User: The target is heme oxygenase (staphylobilin-producing) 1 from Lysinibacillus: MITVTNRFLLKKGFAHKMAPLFTTDKTLLNWEGFHKVEVNICSEPENHDEMNVMMFWDTIEQFEAWRESDDFIKLHRRERIANKENSESSPIISNRIVISEIAASLVK

The starting minibinder is: QDLDIDASNLTPEELVQEVVRYYREKYGEEVTEQEKEMFREALRQLGPEVLKSAVELLELLEEAARYMQ

Computed backbone of the complex, before any changes:
Amino acid sequence: MITVTNRFLLKKGFAHKMAPLFTTDKTLLNWEGFHKVEVNICSEPENHDEMNVMMFWDTIEQFEAWRESDDFIKLHRRERIANKENSESSPIISNRIVISEIAASLVK
Amino acid sequence: QDLDIDASNLTPEELVQEVVRYYREKYGEEVTEQEKEMFREALRQLGPEVLKSAVELLELLEEAARYMQ
């Protein structure tokens, strides 16, 4: 099992408003190898929020199949919308995607 | 142009309809049923009272979509 984690730095105060927006695509529930997506928040830093969007997949190949699918492209074809002239600023300062293998776990 | 509405006085479906109207009027584009469902889920989790307007909901979802893995 792998995780695909997008690690965000957000402008202070935006993490709780942004976090639910990454769990809105219910079509993911139908994908073979998809287990869950979780969003975690760290608000301890004074000048920013930290937010991680963690996806859990059986294999990297299954994650990549979803990324290349019409389901993904149709929902996340937001680049045509995101290029609108009226967008002033993003609450997202930066992000980094990290792909990891789950080497060990203990689950209740 | 921001749609300045009091989200606490509208149902989630009414807010979704405001976003659909904004898209149609400003961009000439239809919102898909799958996109409407994403708006409904966002409103369910956030609660409409945390948003200043339907435009804010749209702008936040667009930013999230740009950074989807």
């Amino acid at each position: 099992m792998i995780t695909v984690t997008n690690r965000f730095l957000l402008k202070k105060g935006f993490a709780h408003k942004m976090a639910p927006l990454f769990t809105t695509d219910k079509t993911l529930l139908n994908w073979e190898g998809f287990h869950k997506v979780e969003v975690n928040i760290c608000s301890e830093p004074e000048n920013h929020d930290e937010m991680n969007v963690m996806m859990f997949w059986d294999t990297i190949e299954q994650f990549e199949a979803w990324r290349e699918s019409d389901d993904f492209i149709k929902l996340h074809r937001r680049e045509r919308i995101a290029n609108k002239e009226n967008s002033e600023s993003s609450p997202i300062i930066s992000n980094r995607i990290v792909i990891s293998e789950i080497a060990a776990s203990l689950v209740k | 142009q921001d749609l300045d509405i009091d989200a606490s006085n509208l149902t989630p479906e009414e807010l979704v309809q405001e976003v659909v109207r904004y898209y149609r009027e400003k961009y000439g584009e239809e919102v898909t049923e799958q996109e409407k469902e994403m708006f409904r889920e966002a409103l369910r989790q956030l609660g409409p009272e945390v948003l200043k307007s339907a435009v804010e909901l749209l702008e936040l979802l667009e930013e999230a979509a740009r950074y989807m893995q």

Where do they meet?

Reply: The binder's second and third helices cover a site that includes the target's hydrophobic Leu21, Phe22 and Leu75, with positive charges nearby at Lys17, Lys26 and Arg78. The binder's C-terminal end reaches the target's strands around Val4 and Asn6. All structures and binding effects here are computed, not measured.

User: What does L46M do in the binder's second helix?

Reply: It ranks worse than the parent, meaning the best design so far. Leu46 rests against the target's Lys17 and Pro20, and the mutant has no reliable pose. Flexible methionine may fit there less snugly than branched leucine.

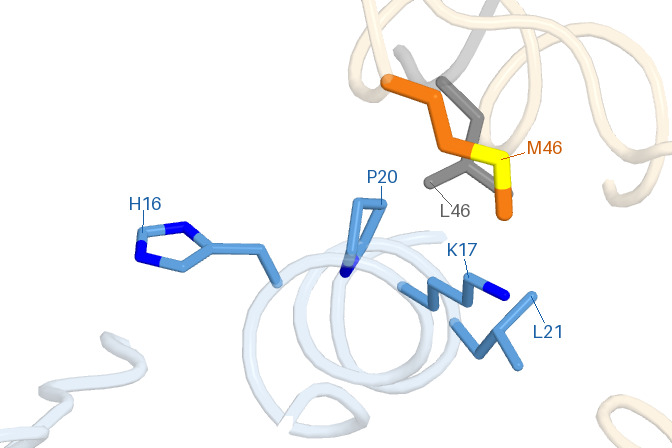
L46M near target His16, Lys17, Pro20 and Leu21, with the old side chain gray, the new one orange and target residues blue. In every panel, a dashed line is a polar contact in that particular model; some don't hold up in repeat predictions, and the text doesn't count them.

User: And A64G, in the third helix?

Reply: Predicted affinity is far lower. Ala64 sits against the target's Leu21 and Phe22, while the mutant cannot be placed with confidence. Glycine removes the contacting methyl group and probably loosens the helix.

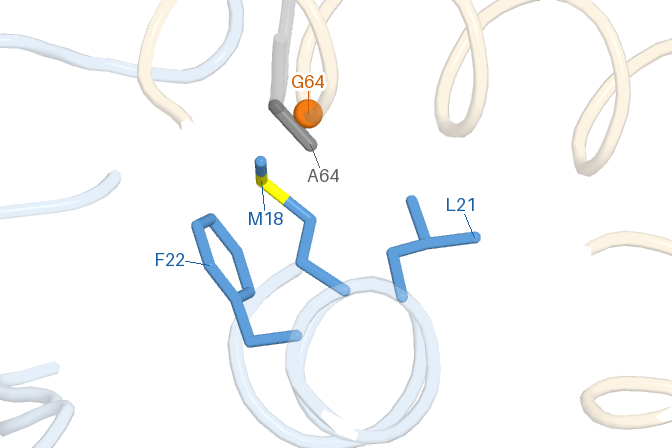
A64G with target Met18, Leu21 and Phe22.

User: What about A64L?

Reply: It is predicted to impair binding, and its pose is uncertain. Together with glycine, this suggests that the space beside target Leu21 and Phe22 suits a methyl group but not a leucine.

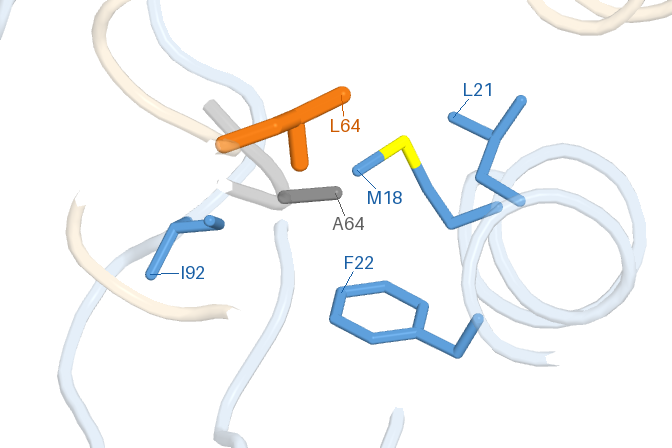
A64L with target Met18, Leu21, Phe22 and Ile92.

User: How does L60Y fare?

Reply: It ranks worse. Leu60, in the third helix, lies against the target's Lys17, Met18 and Leu21. A rigid ring with a polar tip may be awkward there, though no dependable pose confirms it.

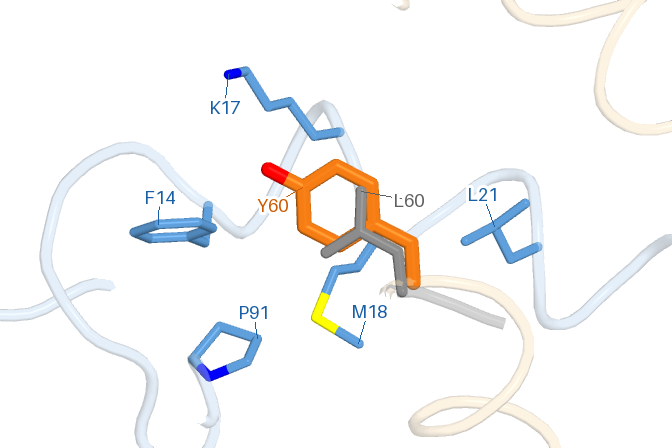
L60Y among target Phe14, Lys17, Met18, Leu21 and Pro91.

User: And E56V, one turn earlier?

Reply: The predicted effect is strongly negative. Glu56 forms a salt bridge with target Lys17, which valine cannot do. The mutant's placement is unclear, but the lost charge pair is a likely cause.

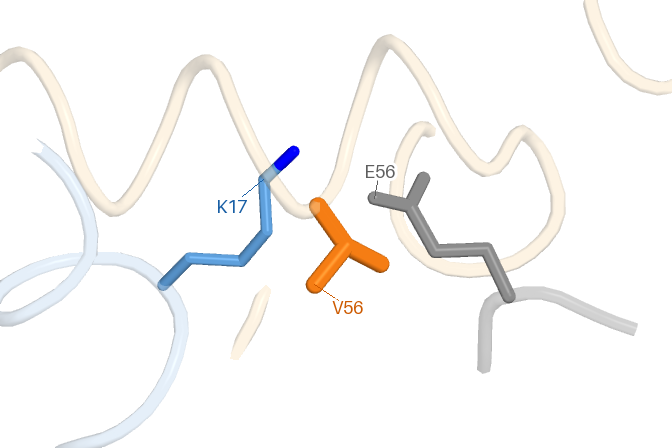
E56V overlaid on the parent's pose, beside target Lys17.

User: What happens with E41L, in the second helix?

Reply: It ranks far worse. Glu41 touches the target's Thr24 and pairs with Lys26, whereas the mutant has no convincing pose. Leucine offers similar bulk, so the negative charge probably matters.

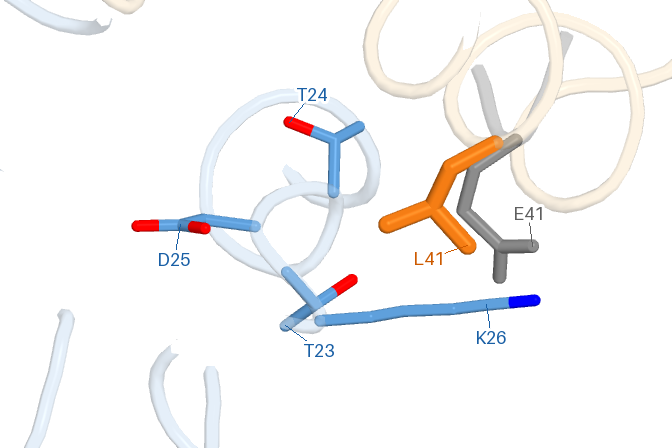
E41L overlaid on the parent's pose, with target Thr23 through Lys26.

User: What about R66W, late in the third helix?

Reply: It is predicted to be deleterious. Arg66 only grazes target Ala82 and the mutant's pose is unresolved, so the contacts do not explain the result.

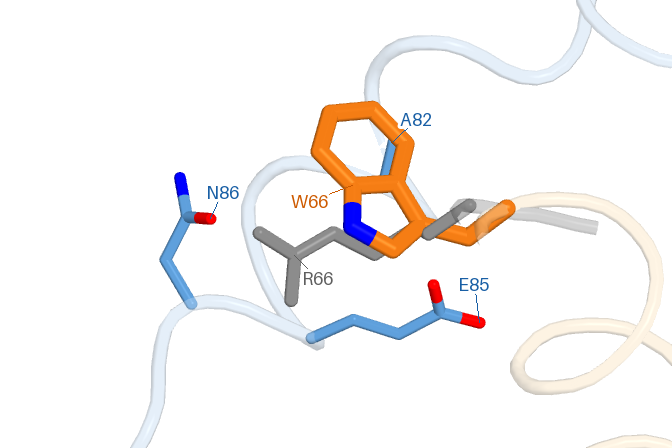
R66W near target Ala82, Glu85 and Asn86.

User: And A65V, next door?

Reply: This substitution is predicted to improve binding, and the mutant becomes the parent. Ala65 touches target His76. Valine keeps that contact, reaches target Leu75 and adds a backbone hydrogen bond to His76, plausibly filling spare hydrophobic space. Elsewhere, binder Gln34 trades its Leu75 contact for hydrogen bonds to target Asp25 and Thr27, and binder Glu29 switches from target Arg80 to Arg78.

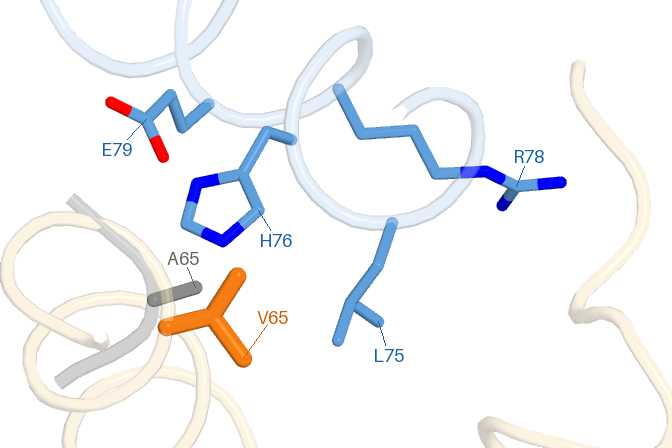
A65V with target Leu75, His76, Arg78 and Glu79.

User: What does V31P do?

Reply: It ranks better and is carried forward. Val31, in the loop before the second helix, just brushes target Arg78, and proline makes no lasting contact. The benefit may be indirect, through a stiffer loop. Binder Glu37 gains a salt bridge to target Lys26, while binder Leu60 exchanges target Leu21 for Met18.

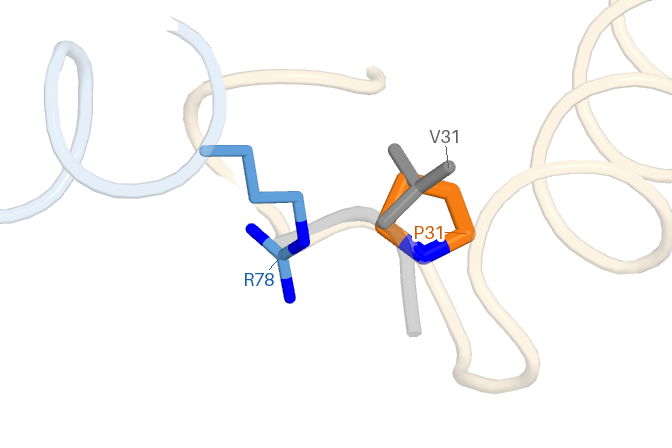
V31P near target Arg78.

User: And Y27H, in the first helix?

Reply: Predicted affinity is higher, so it joins A65V and V31P in the parent. Both rings lie against target Arg78, but binder Tyr23 now hydrogen-bonds to target Arg77, and binder Glu29 and Glu35 form salt bridges with it. The smaller ring may let this network assemble. Binder Glu62 also leaves the like-charged target Glu79, although the Glu37 bridge is lost.

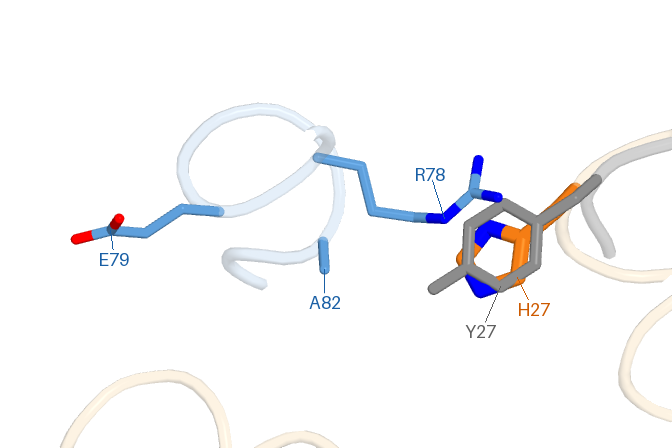
Y27H with target Arg78, Glu79 and Ala82.

User: How does V65M compare?

Reply: It ranks worse, so valine stays. Methionine retains the contact with target Leu75 and the backbone bond to His76, but no longer packs against that histidine, and the network around target Arg77 disappears. The longer chain may overfill a spot that suits valine.

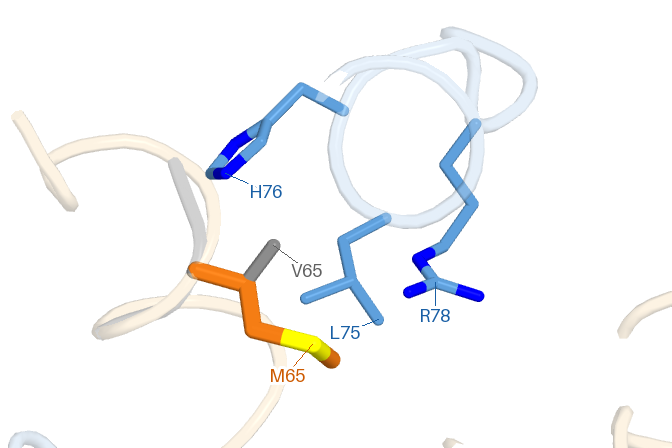
V65M with target Leu75, His76 and Arg78.

User: What about A42H, in the second helix?

Reply: It is predicted to impair binding severely. Ala42 lightly touches the target's Leu21 and Thr24, and the mutant yields no trustworthy pose. There is probably too little room for a ring.

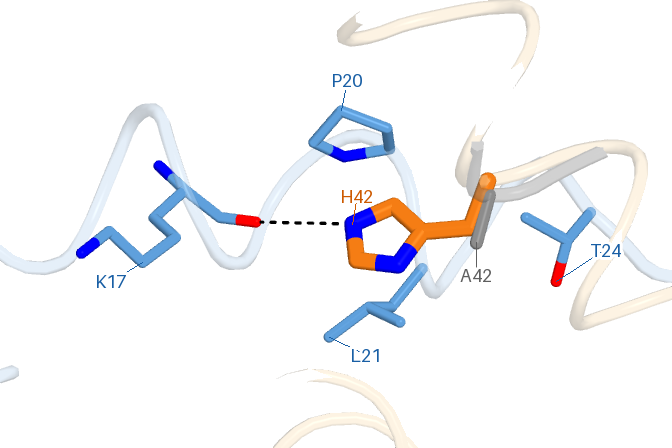
A42H facing target Lys17, Pro20, Leu21 and Thr24.

User: And E59I, in the third helix?

Reply: The predicted effect is negative. Neither side chain holds a consistent contact with the target. Binder Gln69 changes how it hydrogen-bonds to target Arg67, but that offers no clear explanation.

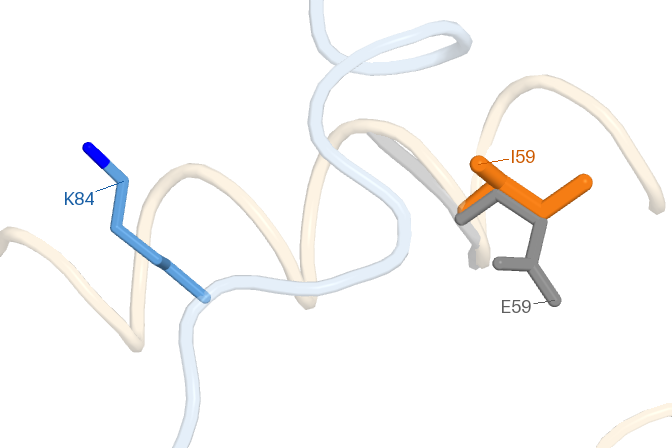
E59I near target Lys84.

User: What does M38V do?

Reply: Predicted affinity is lower. From the second helix, Met38 spans the target's Thr24, Asp25 and Leu75. Valine keeps the first two but seems too short to reach Leu75. Binder Val65 also loses Leu75, and binder Ala64 loses target Leu21.

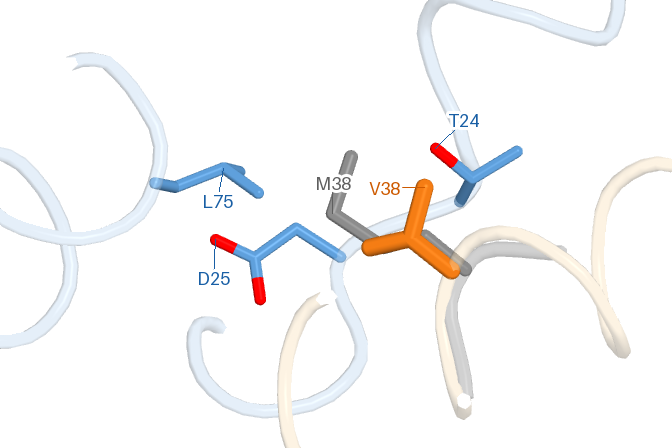
M38V with target Thr24, Asp25 and Leu75.

User: And E41P?

Reply: It is predicted to be strongly deleterious. Proline still touches target Thr24 but gives up the Lys26 salt bridge, and binder Gln45 loses its hydrogen bonds to target Thr23. Proline may distort the helix, yet leucine also fares badly here, which points to the missing charge as a shared cause.

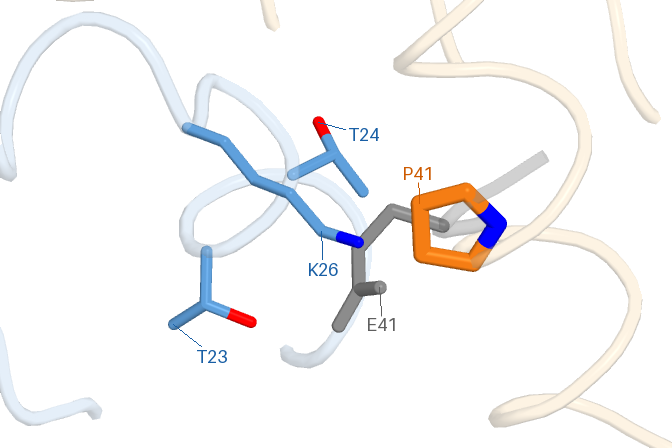
E41P with target Thr23, Thr24 and Lys26.

User: What about Y23R, in the first helix?

Reply: The mutant ranks far worse. Tyr23 hydrogen-bonds to the target's Arg77 and Arg78, whereas arginine brings a positive charge close to Arg78. Repulsion may explain why binder His27 also loses Arg78 and binder Glu29 loses Arg77.

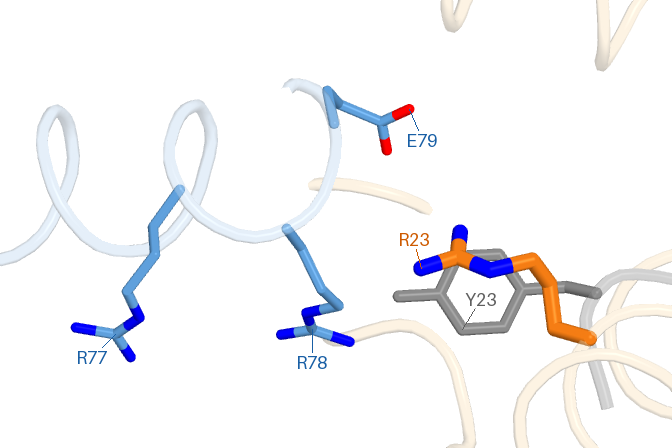
Y23R with target Arg77, Arg78 and Glu79.

User: How does R66F fare?

Reply: It is predicted to impair binding. In this parent, Arg66 merely skims the target's Glu79 and Asn83. Phenylalanine settles against target Ile81, but binder His27 and Glu29 lose contact with target Arg78 and Arg77, respectively. The new packing may come at the expense of those interactions, though it is unclear whether tryptophan behaves the same way.

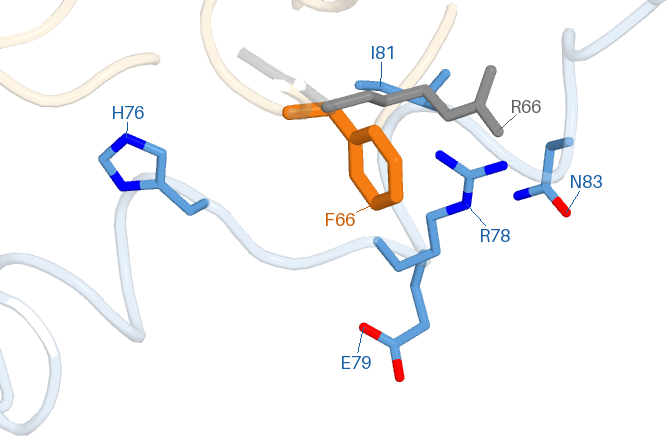
R66F among target His76, Arg78, Glu79, Ile81 and Asn83.

User: And M38Y?

Reply: Predicted affinity is much lower. Tyrosine keeps the contacts with target Thr24, Asp25 and Leu75 and adds a hydrogen bond to Asp25. However, binder Tyr23 and Glu29 lose target Arg77, and binder His27 loses Arg78. The bulky ring may shift the binder enough to break these links.

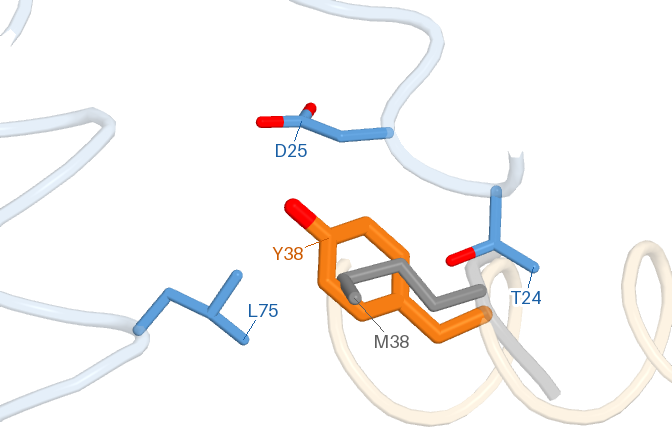
M38Y with target Thr24, Asp25 and Leu75.

User: Which design comes out best overall?

Reply: The one carrying Y27H, V31P and A65V, which ranks far better than the start and has a confidently predicted interface.

Its sequence is: QDLDIDASNLTPEELVQEVVRYYREKHGEEPTEQEKEMFREALRQLGPEVLKSAVELLELLEEAVRYMQ

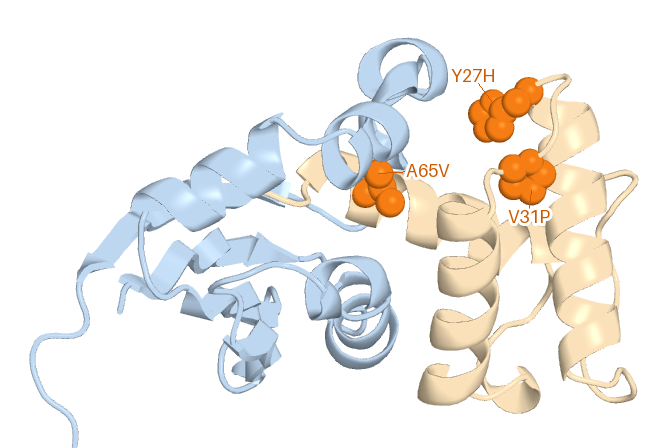
The final complex, with the target pale blue, the binder pale orange and the side chains changed by Y27H, V31P and A65V as orange spheres.

User: What does this target want from a binder?

Reply: The predictions favor closely sized nonpolar side chains at the center: Ala64 against target Leu21 and Phe22, Val65 against Leu75 and His76, flexible Met38 reaching from Thr24 to Leu75, and Leu46 and Leu60 along the helix bearing Lys17. Binder Tyr67 and Gln69 engage the target's strands, though no substitution tests them.

Around that center, they favor partners for the target's positive charges: Glu56 for Lys17, Glu41 for Lys26, and Tyr23, His27, Glu29 and Glu35 around Arg77 and Arg78. Proline suits the binder's loop at 31, and Glu59 is preferred to isoleucine for reasons the contacts leave open.

They disfavor extra bulk at binder positions 42, 64 and 65, glycine at 64, a short side chain at 38, aromatic rings at 38, 60 and 66, removing the acids at 41 and 56, and a positive charge at 23.